The target was a PaaI family thioesterase from Actinomycetes.

Target sequence: MPRVRFGSRSLPTGKKGSLDVSETHLEQETVYDRLGDLPPVAELISWKLLGLDRAANSIHLSFTAAKEFTNPGGTVHGGFITAMLDECMGSAVVGLTEAEFLPSTISMTTDFIKPVFVGEVFGEGRITSMGGKSAFLEGKLTDAGGTTLARSVAAYRLLPWPEHLKPRPKRG

Starting binder sequence: SKEFEYIIKNAKIFAEKNPELGKKVVEILEKEGPGPDEKKVEWLLYLANAGTPESRKRAIAELRKLVEEAERR

Co-folded model of the target and the binder:
């Protein structure tokens, strides 16, 4: 917690990586470093934070699609693709609001564009608009080269963050 | 490790788009590994391959700085 007026909530900690000041909106050290354990679904799909881009209002993640996620033809089941997209967009709310809100999915619409295979999958969640009680987001999955594999739009309810799960204060 | 193998693979994908810099990145990774900057290299390669035009430009500049530092040693 910031203390007197000398401690700001966004204190520079030297933990924003090696990027210079012109790139301060690109962050790898996020509120996630101050939260507890990942939920089981995040572990199942190998949720991994790559970084935040505050100028783009986005979070960037990777996942590992397991063999157990596949259809008989060897491509990833659409339900798991949708779960990855839901994590991208929900994680954007958590990361970009500094865990002020717990996102709860109201609706999603997903386009499945290209097959997803076992292995590394990249994801992006972006806040497109935010009100007091709800937020609208876009999600995208890509391969390592940036080719879009799936995309989604969603609406989320913004619930109060549970008091017992509040992030630890930033270090000074 | 498997995560490091992914990083090398992503560097090779970057080298398809930026052969001059990308080949140097692959060479350094294969010989020396990313070391303590593994997460930073992973993030920069992602941005260089899949980021917005602005993020890609910044990531490439930062990767170039890392390569230059490695070559001075």
């Amino acid at each position: 917690m910031p203390r007197v007026r000398f401690g700001s909530r966004s204190l520079p900690t030297g933990k924003k990586g090696s990027l210079d000041v012109s790139e301060t909106h690109l962050e790898q050290e996020t509120v996630y470093d101050r939260l507890g354990d990942l939920p089981p679904v995040a572990e199942l799909i190998s949720w991994k934070l790559l970084g935040l881009d505050r100028a783009a209002n986005s979070i960037h993640l990777s996942f590992t699609a397991a063999k157990e996620f596949t259809n008989p033809g060897g491509t990833v089941h659409g339900g798991f693709i949708t779960a990855m997209l839901d994590e991208c967009m929900g994680s954007a709310v958590v990361g970009l609001t500094e865990a002020e809100f717990l996102p709860s999915t109201i609706s999603m619409t997903t386009d499945f564009i290209k097959p997803v295979f076992v292995g590394e999958v990249f994801g992006e969640g972006r806040i497109t608009s935010m009100g007091g009680k709800s937020a609208f987001l876009e999600g995208k999955l890509t391969d390592a080269g940036g080719t879009t594999l799936a995309r989604s739009v969603a609406a989320y309810r913004l619930l109060p963050w549970p008091e017992h799960l509040k992030p630890r204060p930033k270090r000074g | 490790s498997k995560e490091f193998e992914y990083i090398i693979k992503n560097a090779k994908i970057f080298a398809e788009k930026n052969p001059e810099l990308g080949k140097k990145v692959v060479e350094i990774l294969e010989k020396e590994g990313p070391g303590p900057d593994e997460k930073k290299v992973e993030w920069l390669l992602y941005l260089a391959n899949a980021g917005t035009p602005e993020s890609r430009k910044r990531a490439i500049a930062e990767l170039r700085k890392l390569v230059e530092e490695a070559e001075r040693r």

All structures and effects on binding were computed predictions, not measurements.

With Ile13 to Phe and Ser55 to Ala, the first candidate was expected to bind far less tightly than the starting binder. In the starting design, Ile13 on helix 1 rested against the target's Ala144, and Ser55 on helix 4 hydrogen-bonded to the target's Asp53. The candidate could not be placed on the target with confidence. A bulkier side chain at 13 or the missing hydroxyl at 55 could have been responsible. The starting binder remained the template, the design to which the next mutations were applied.

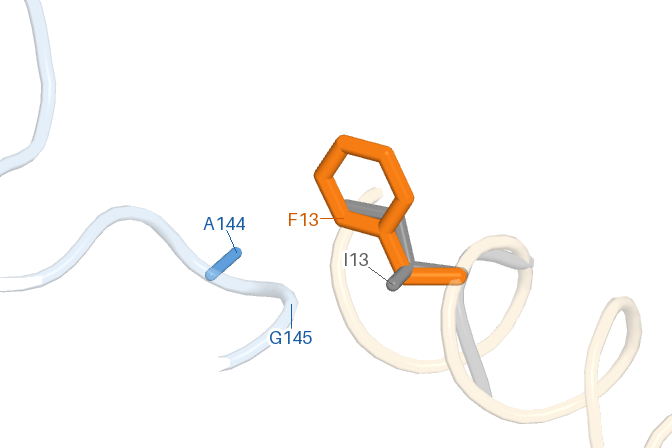
Ile13 to Phe laid onto the template's pose near target Ala144 and Gly145, with the old side chain gray, the new one orange and target residues blue. Dashes in these pictures mark polar contacts in a single prediction; the text counts only contacts that most of the models share.

With Asn10 to Leu and Pro36 to Trp applied, predicted binding was greatly enhanced. On helix 1, Asn10 had hydrogen-bonded to target Glu120, whereas Leu10 lay against target Phe122. The binder shifted, bringing its Tyr6 onto the same ring and its Lys9 into a salt bridge with target Glu120. Loop position 36 made no lasting contact before or after, so nonpolar packing around Phe122 was the more visible explanation, though the mutations were not tested separately. Both entered the template.

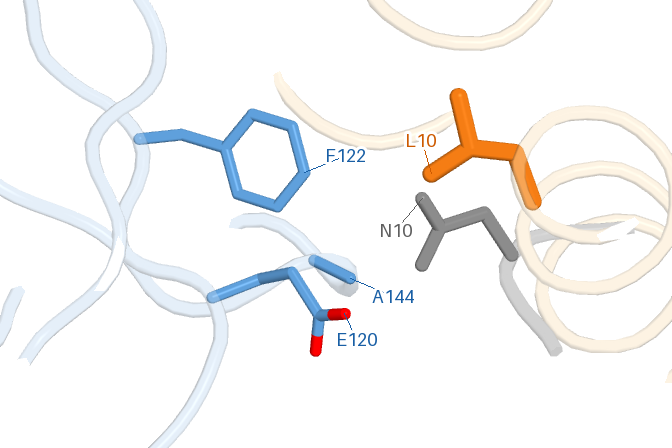
Asn10 to Leu, with target Glu120, Phe122 and Ala144.

The candidate carrying Trp43 to Tyr and Arg58 to Lys was classed as affinity-enhancing in the prediction. On helix 3, Tyr43 kept the tryptophan's packing against target Leu26, Leu50, Gly51, Leu52 and His60. It exchanged hydrogen bonds to the backbone of target Thr24 and His25 for bonds to His60 and the backbone of Leu52 and Asp53. On helix 4, Arg58 had paired with target Glu23; in the shifted pose, Lys58 paired with target Asp53 and bonded to the Thr24 backbone. Either new polar arrangement may have helped, and both mutations were carried forward.

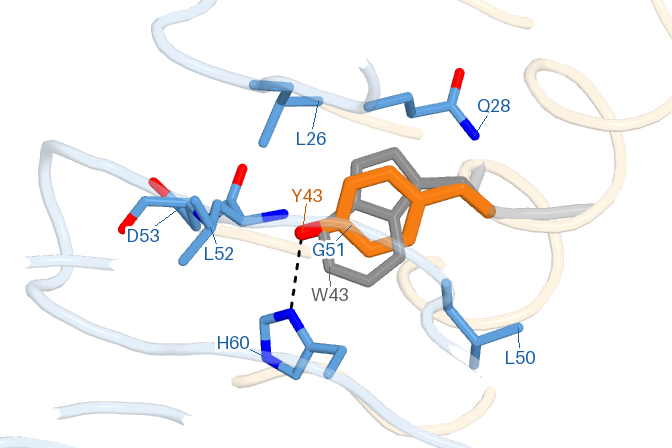
Trp43 to Tyr, with the old binder laid onto the new pose, among target Leu26, Leu50, Leu52, Asp53 and His60.

With Leu10 to Asn and Trp36 to Pro in place, the modelled binder engaged the target far worse than the template did. Asn10 regained its hydrogen bond to target Glu120 at the cost of the leucine's light contact with Phe122 and Ala144. Trp36 had only grazed target Lys16, while Pro36 met target Gly7 and Ser8. The binder moved, and its Tyr43 and Ser55 lost their bonds to target Asp53. This reversal supported the earlier pair of mutations without separating them, and it was discarded.

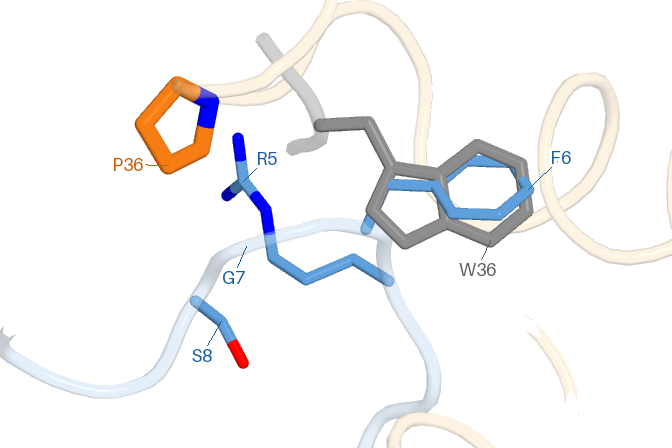
Trp36 to Pro, with the old binder laid onto the new pose, near target Arg5, Phe6, Gly7 and Ser8.

Predicted binding went down sharply with Glu3 to Tyr and Leu10 to Ile. In the template, Glu3 on helix 1 formed a salt bridge with target Lys48, and Leu10 brushed target Phe122 and Ala144. No reliable pose emerged for the candidate. Tyrosine removed a charge, and isoleucine, branched close to the backbone, generally suits a helix less well than leucine, but neither explanation could be checked against contacts. The template was kept.

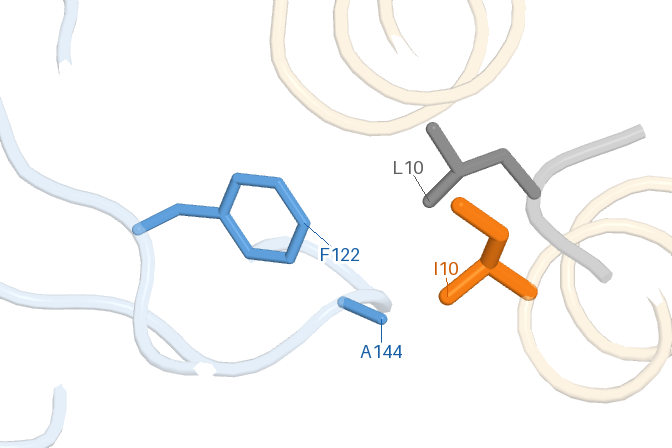
Leu10 to Ile, with target Phe122 and Ala144.

Together, Tyr6 to Met, Lys17 to Arg and Glu42 to Lys seemed to enhance computed affinity. Glu42 on helix 3 had paired with target Lys48. Lys42 instead paired with target Glu120 and, as the pose shifted, lay against Phe122 as well as Leu50. On helix 1, Met6 preserved the packing against target Glu120 and Phe122, and Arg17 preserved the bond to the backbone of target Gly145. Lysine's hydrocarbon stem and charged tip plausibly suited a nonpolar patch bordered by an acid, although its contribution was not isolated. This candidate became the template.

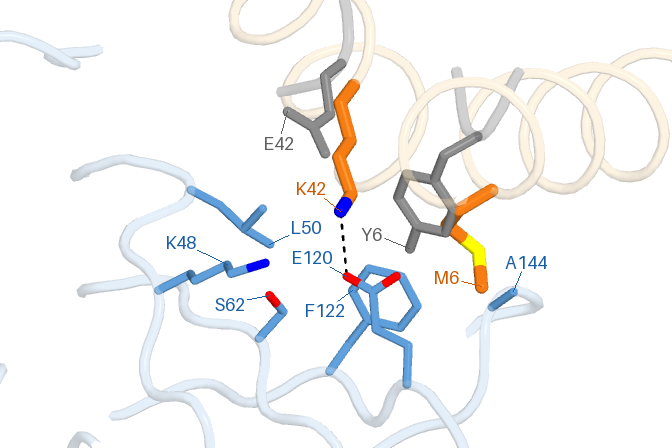
Glu42 to Lys and Tyr6 to Met, with target Lys48, Leu50, Glu120 and Phe122.

With Leu10 to Phe, Lys40 to Gln and Tyr43 to Phe, the binder was expected to bind less tightly. Phe10 kept the leucine's partners. Gln40 on helix 3 still touched target Leu19 but lacked the lysine's bond to the Gly17 backbone. Phe43 retained the ring packing but, having no hydroxyl, lost the bonds to target Leu52, Asp53 and His60. The pose also shifted, separating binder Lys42 from target Glu120. These combined polar losses probably mattered, and the mutations were dropped.

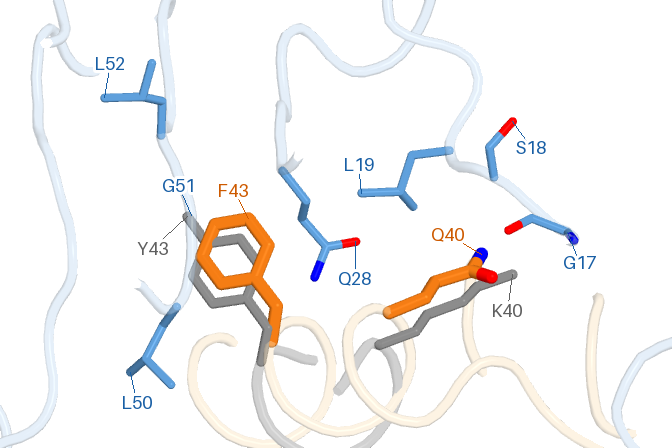
Tyr43 to Phe and Lys40 to Gln, with target Gly17, Leu19, Gln28, Leu50 and Leu52.

After Ser55 to His and Glu62 to Leu, both on helix 4, predicted binding was roughly maintained. His55 hydrogen-bonded to target Asp53 as the serine had, and also leaned against it. Leu62 removed a negative charge near target Glu23 and stayed against Thr24, but no longer reached Leu19. Binder Lys65 also lost its salt bridge to target Glu23. Gains and losses may have cancelled, and the template did not change.

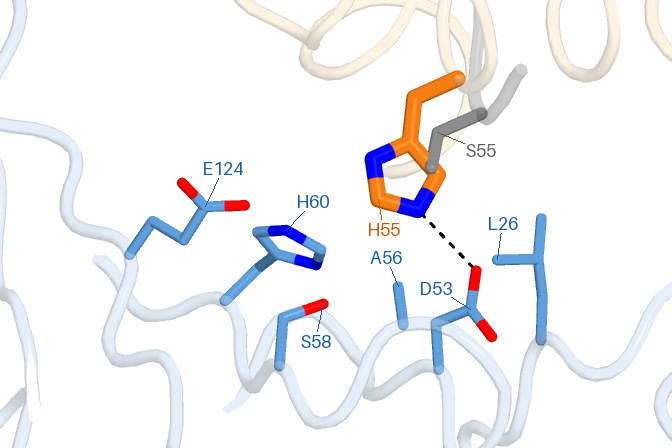
Ser55 to His, with target Leu26, Asp53, Ala56 and His60.

The combination of Leu10 to Arg, Asp37 to Pro and Lys58 to Ile was predicted to be strongly affinity-reducing. No trustworthy complex was obtained, leaving only the old contacts as a guide. Arginine brought a charge to where Leu10 had met the nonpolar Phe122 and Ala144 of the target, and isoleucine could not reproduce the salt bridge from Lys58 to target Asp53. Asp37, in a binder loop, had no regular partner. None of these mutations was retained.

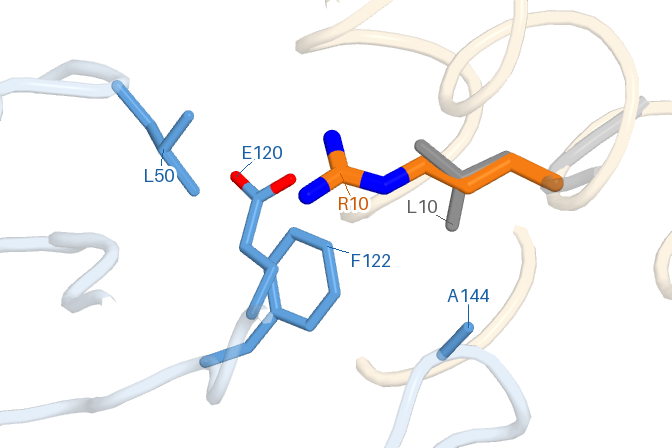
Leu10 to Arg laid onto the template's pose, with target Leu50, Glu120, Phe122 and Ala144.

With Asp37 to Met and Lys58 to Glu in place, the target was engaged less well in the prediction than by the template. Position 37 again made no persistent contact. Glu58 touched target Leu26, but the lysine's salt bridge to Asp53 and hydrogen bond to the Thr24 backbone were gone. Binder Lys40 also let go of target Gly17 and Leu19. Reversing a charge beside an acidic part of the target was the likelier cause, and the candidate was set aside.

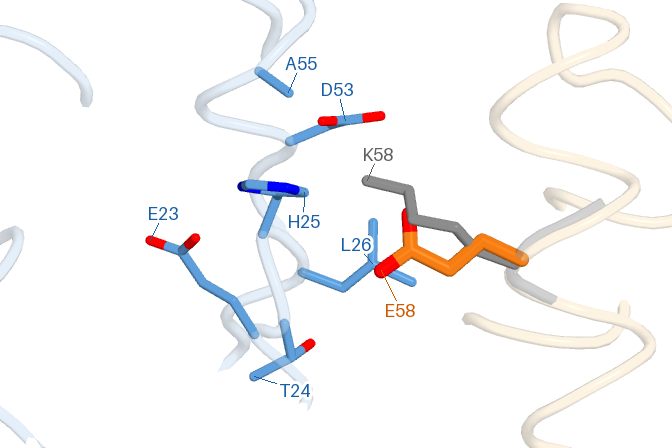
Lys58 to Glu, with target Glu23, Thr24, Leu26 and Asp53.

Computed binding fell steeply with Lys40 to Pro and Tyr46 to Lys, both on helix 3. The ring of Tyr46 had covered Leu50, His60 and Phe122 on the target's strands, while Lys40 had held the target loop at Gly17 and Leu19. The candidate's placement was too uncertain to interpret. Lysine lacks a broad, flat face and proline can disturb a helix, so either could have contributed. The template stood.

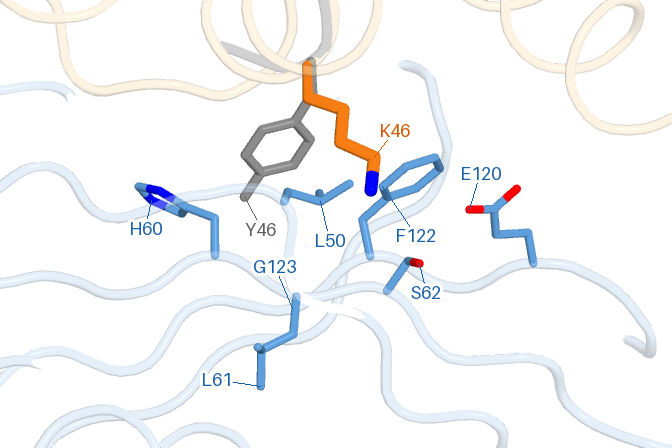
Tyr46 to Lys laid onto the template's pose, with target Leu50, His60, Glu120 and Phe122.

Lys40 to Pro paired with Tyr46 to Arg appeared to diminish predicted affinity. Pro40 only skimmed target Gly17, Leu19 and Gln28. Arg46 lay against target Leu50 and Phe122 and hydrogen-bonded to Thr142, but did not cover His60. Binder Tyr43 lost its bond to that histidine, and binder Asn49 lost its hold on target Ala144 and Gly145. The decline was smaller than with lysine at 46 alongside the same proline, suggesting that arginine's flat end was a less poor substitute for the ring in this setting. Neither mutation was adopted.

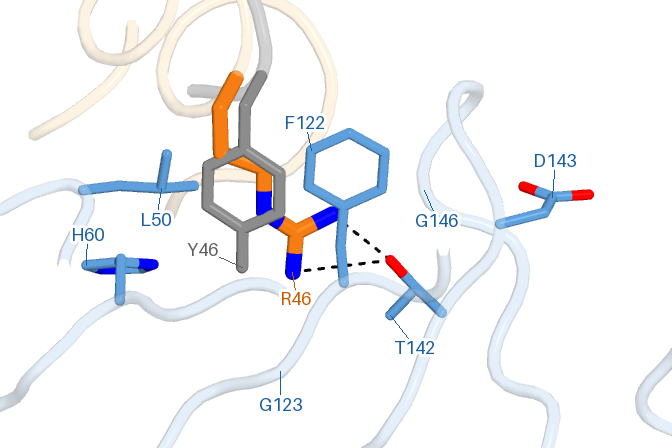
Tyr46 to Arg, with target Leu50, His60, Phe122 and Thr142.

With Lys42 to Ile, Tyr43 to Phe and Ala50 to Glu, all on helix 3, much weaker binding was expected. Ile42 kept contact with target Leu50 but lost Phe122 and the salt bridge to Glu120. Phe43 again packed without hydrogen bonding. Ala50 had sat just within reach of target Lys140, Thr142 and Gly146, and the larger Glu50 met Gly146 without forming a salt bridge. The binder shifted, and its Ile13 and Arg17 stopped packing against target Gly145. No single mutation could be blamed, and the template was retained.

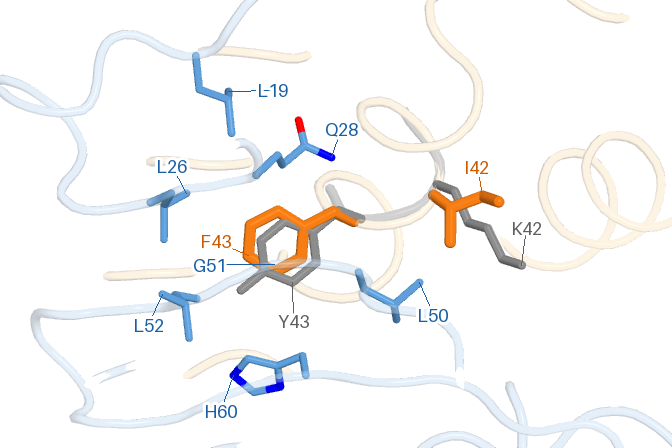
Tyr43 to Phe and Lys42 to Ile, with target Leu19, Leu26, Gln28, Leu50 and His60.

With Tyr43 to Ile and Glu69 to Asp applied, modelled binding was greatly reduced. Ile43 reached only target Val21 and Leu50, giving up the tyrosine's hydrogen bonds and its packing against Leu26, Gln28, Gly51 and His60. In the altered pose, Asp69 on helix 4 touched target Lys16, where the glutamate had had no steady partner, and binder Ser55 lost target Asp53. A short, branched side chain probably could not fill the site the ring had occupied. The candidate was not carried forward.

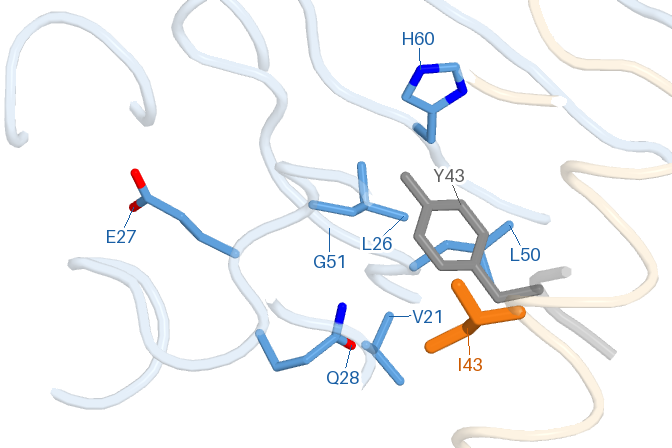
Tyr43 to Ile, with target Val21, Leu26, Gln28, Leu50, Gly51 and His60.

The prediction classed Lys40 to Phe with Tyr46 to His as affinity-reducing. Phe40 lay against target Gln28 instead of Gly17 and Leu19. His46 kept target Leu50 and Phe122 but missed His60. As with arginine at 46, binder Tyr43 lost its bond to target His60, and binder Asn49 its bond to the backbone of target Ala144. This hinted that Tyr46 also steadied its neighbours, although position 40 had changed in both candidates. The template stayed as it was.

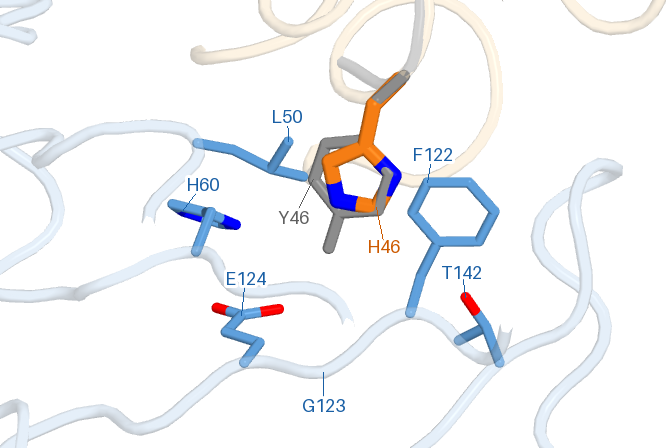
Tyr46 to His, with target Leu50, His60, Phe122 and Thr142.

With Tyr46 to Arg and Ala50 to Ser in place, the binder was predicted to engage the target far worse than the template did, and it found no convincing pose. The ring covering target Leu50, His60 and Phe122 was gone, and a hydroxyl was added where Ala50 had lightly met target Lys140, Thr142 and Gly146. Binder Lys40 was intact this time, which strengthened the suspicion that losing Tyr46 was costly, though the serine may have added to the loss. Both mutations were discarded.

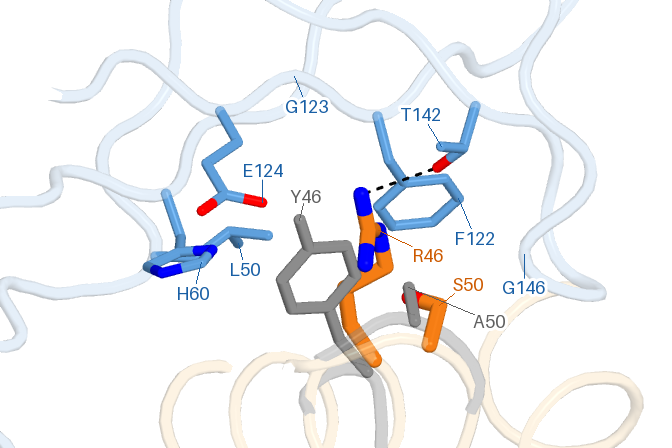
Tyr46 to Arg and Ala50 to Ser, with target Leu50, His60, Phe122, Thr142 and Gly146.

Predicted binding stayed about level with Lys40 to Arg, Tyr43 to Phe and Lys65 to Arg. Phe43 kept the ring packing without the hydrogen bonds, and Arg65 on helix 4 lost the lysine's salt bridge to target Glu23. Meanwhile, Arg40 left target Gly17 and Leu19 to bond with Gln28 and the Leu26 backbone, and binder Tyr46 gained a bond to target His60. These may have compensated, so the hydroxyl at 43 appeared dispensable in this combination. With no clear gain, the template was unchanged.

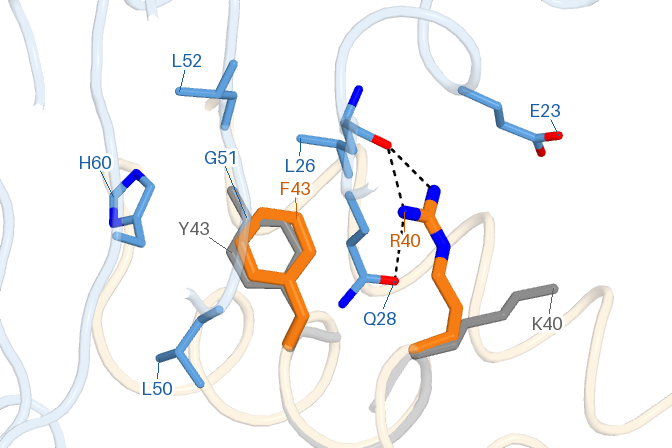
Tyr43 to Phe and Lys40 to Arg, with target Leu26, Gln28, Leu50, Leu52 and His60.

The best design overall was the template established by the sixth candidate, which was predicted to bind far better than the starting binder and had a confidently modelled interface. It carried Tyr6 to Met, Asn10 to Leu, Lys17 to Arg, Pro36 to Trp, Glu42 to Lys, Trp43 to Tyr and Arg58 to Lys.

Final binder sequence: SKEFEMIIKLAKIFAERNPELGKKVVEILEKEGPGWDEKKVKYLLYLANAGTPESRKKAIAELRKLVEEAERR

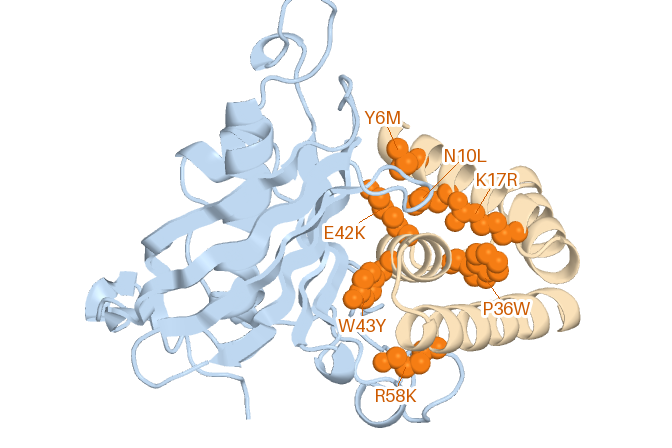
The whole final complex, with the target pale blue, the binder pale orange and side chains that differ from the start as orange spheres.

The predictions favored an interface built around aromatic rings on binder helix 3, although mutations always came in groups and individual preferences remained inferences. Position 43 suited tyrosine, packed among target Leu26, Gln28, Leu50, Gly51 and His60 and bonded to the nearby backbone; phenylalanine matched it only alongside arginines at 40 and 65. Position 46 suited tyrosine spanning target Leu50, His60 and Phe122. On helix 1, nonpolar Met6, Leu10 and Ile13 covered the target surface around Phe122 and Ala144.

Around that core, the predictions favored lysines at binder positions 42 and 58, facing target Glu120 and Asp53, and a long, positive hydrogen-bond donor at 40. Serine or histidine at 55 could bond to target Asp53, while binder Arg17 and Asn49 held the backbone of the target loop at Ala144 and Gly145. Binder Trp36 accompanied a large gain, but its contacts did not explain it. The changes to avoid, judging by candidates predicted to bind worse, were replacing Tyr46 or Leu10, removing the ring at 43, taking the positive charge from 40, 42 or 58, and putting a polar side chain in place of the small Ala50.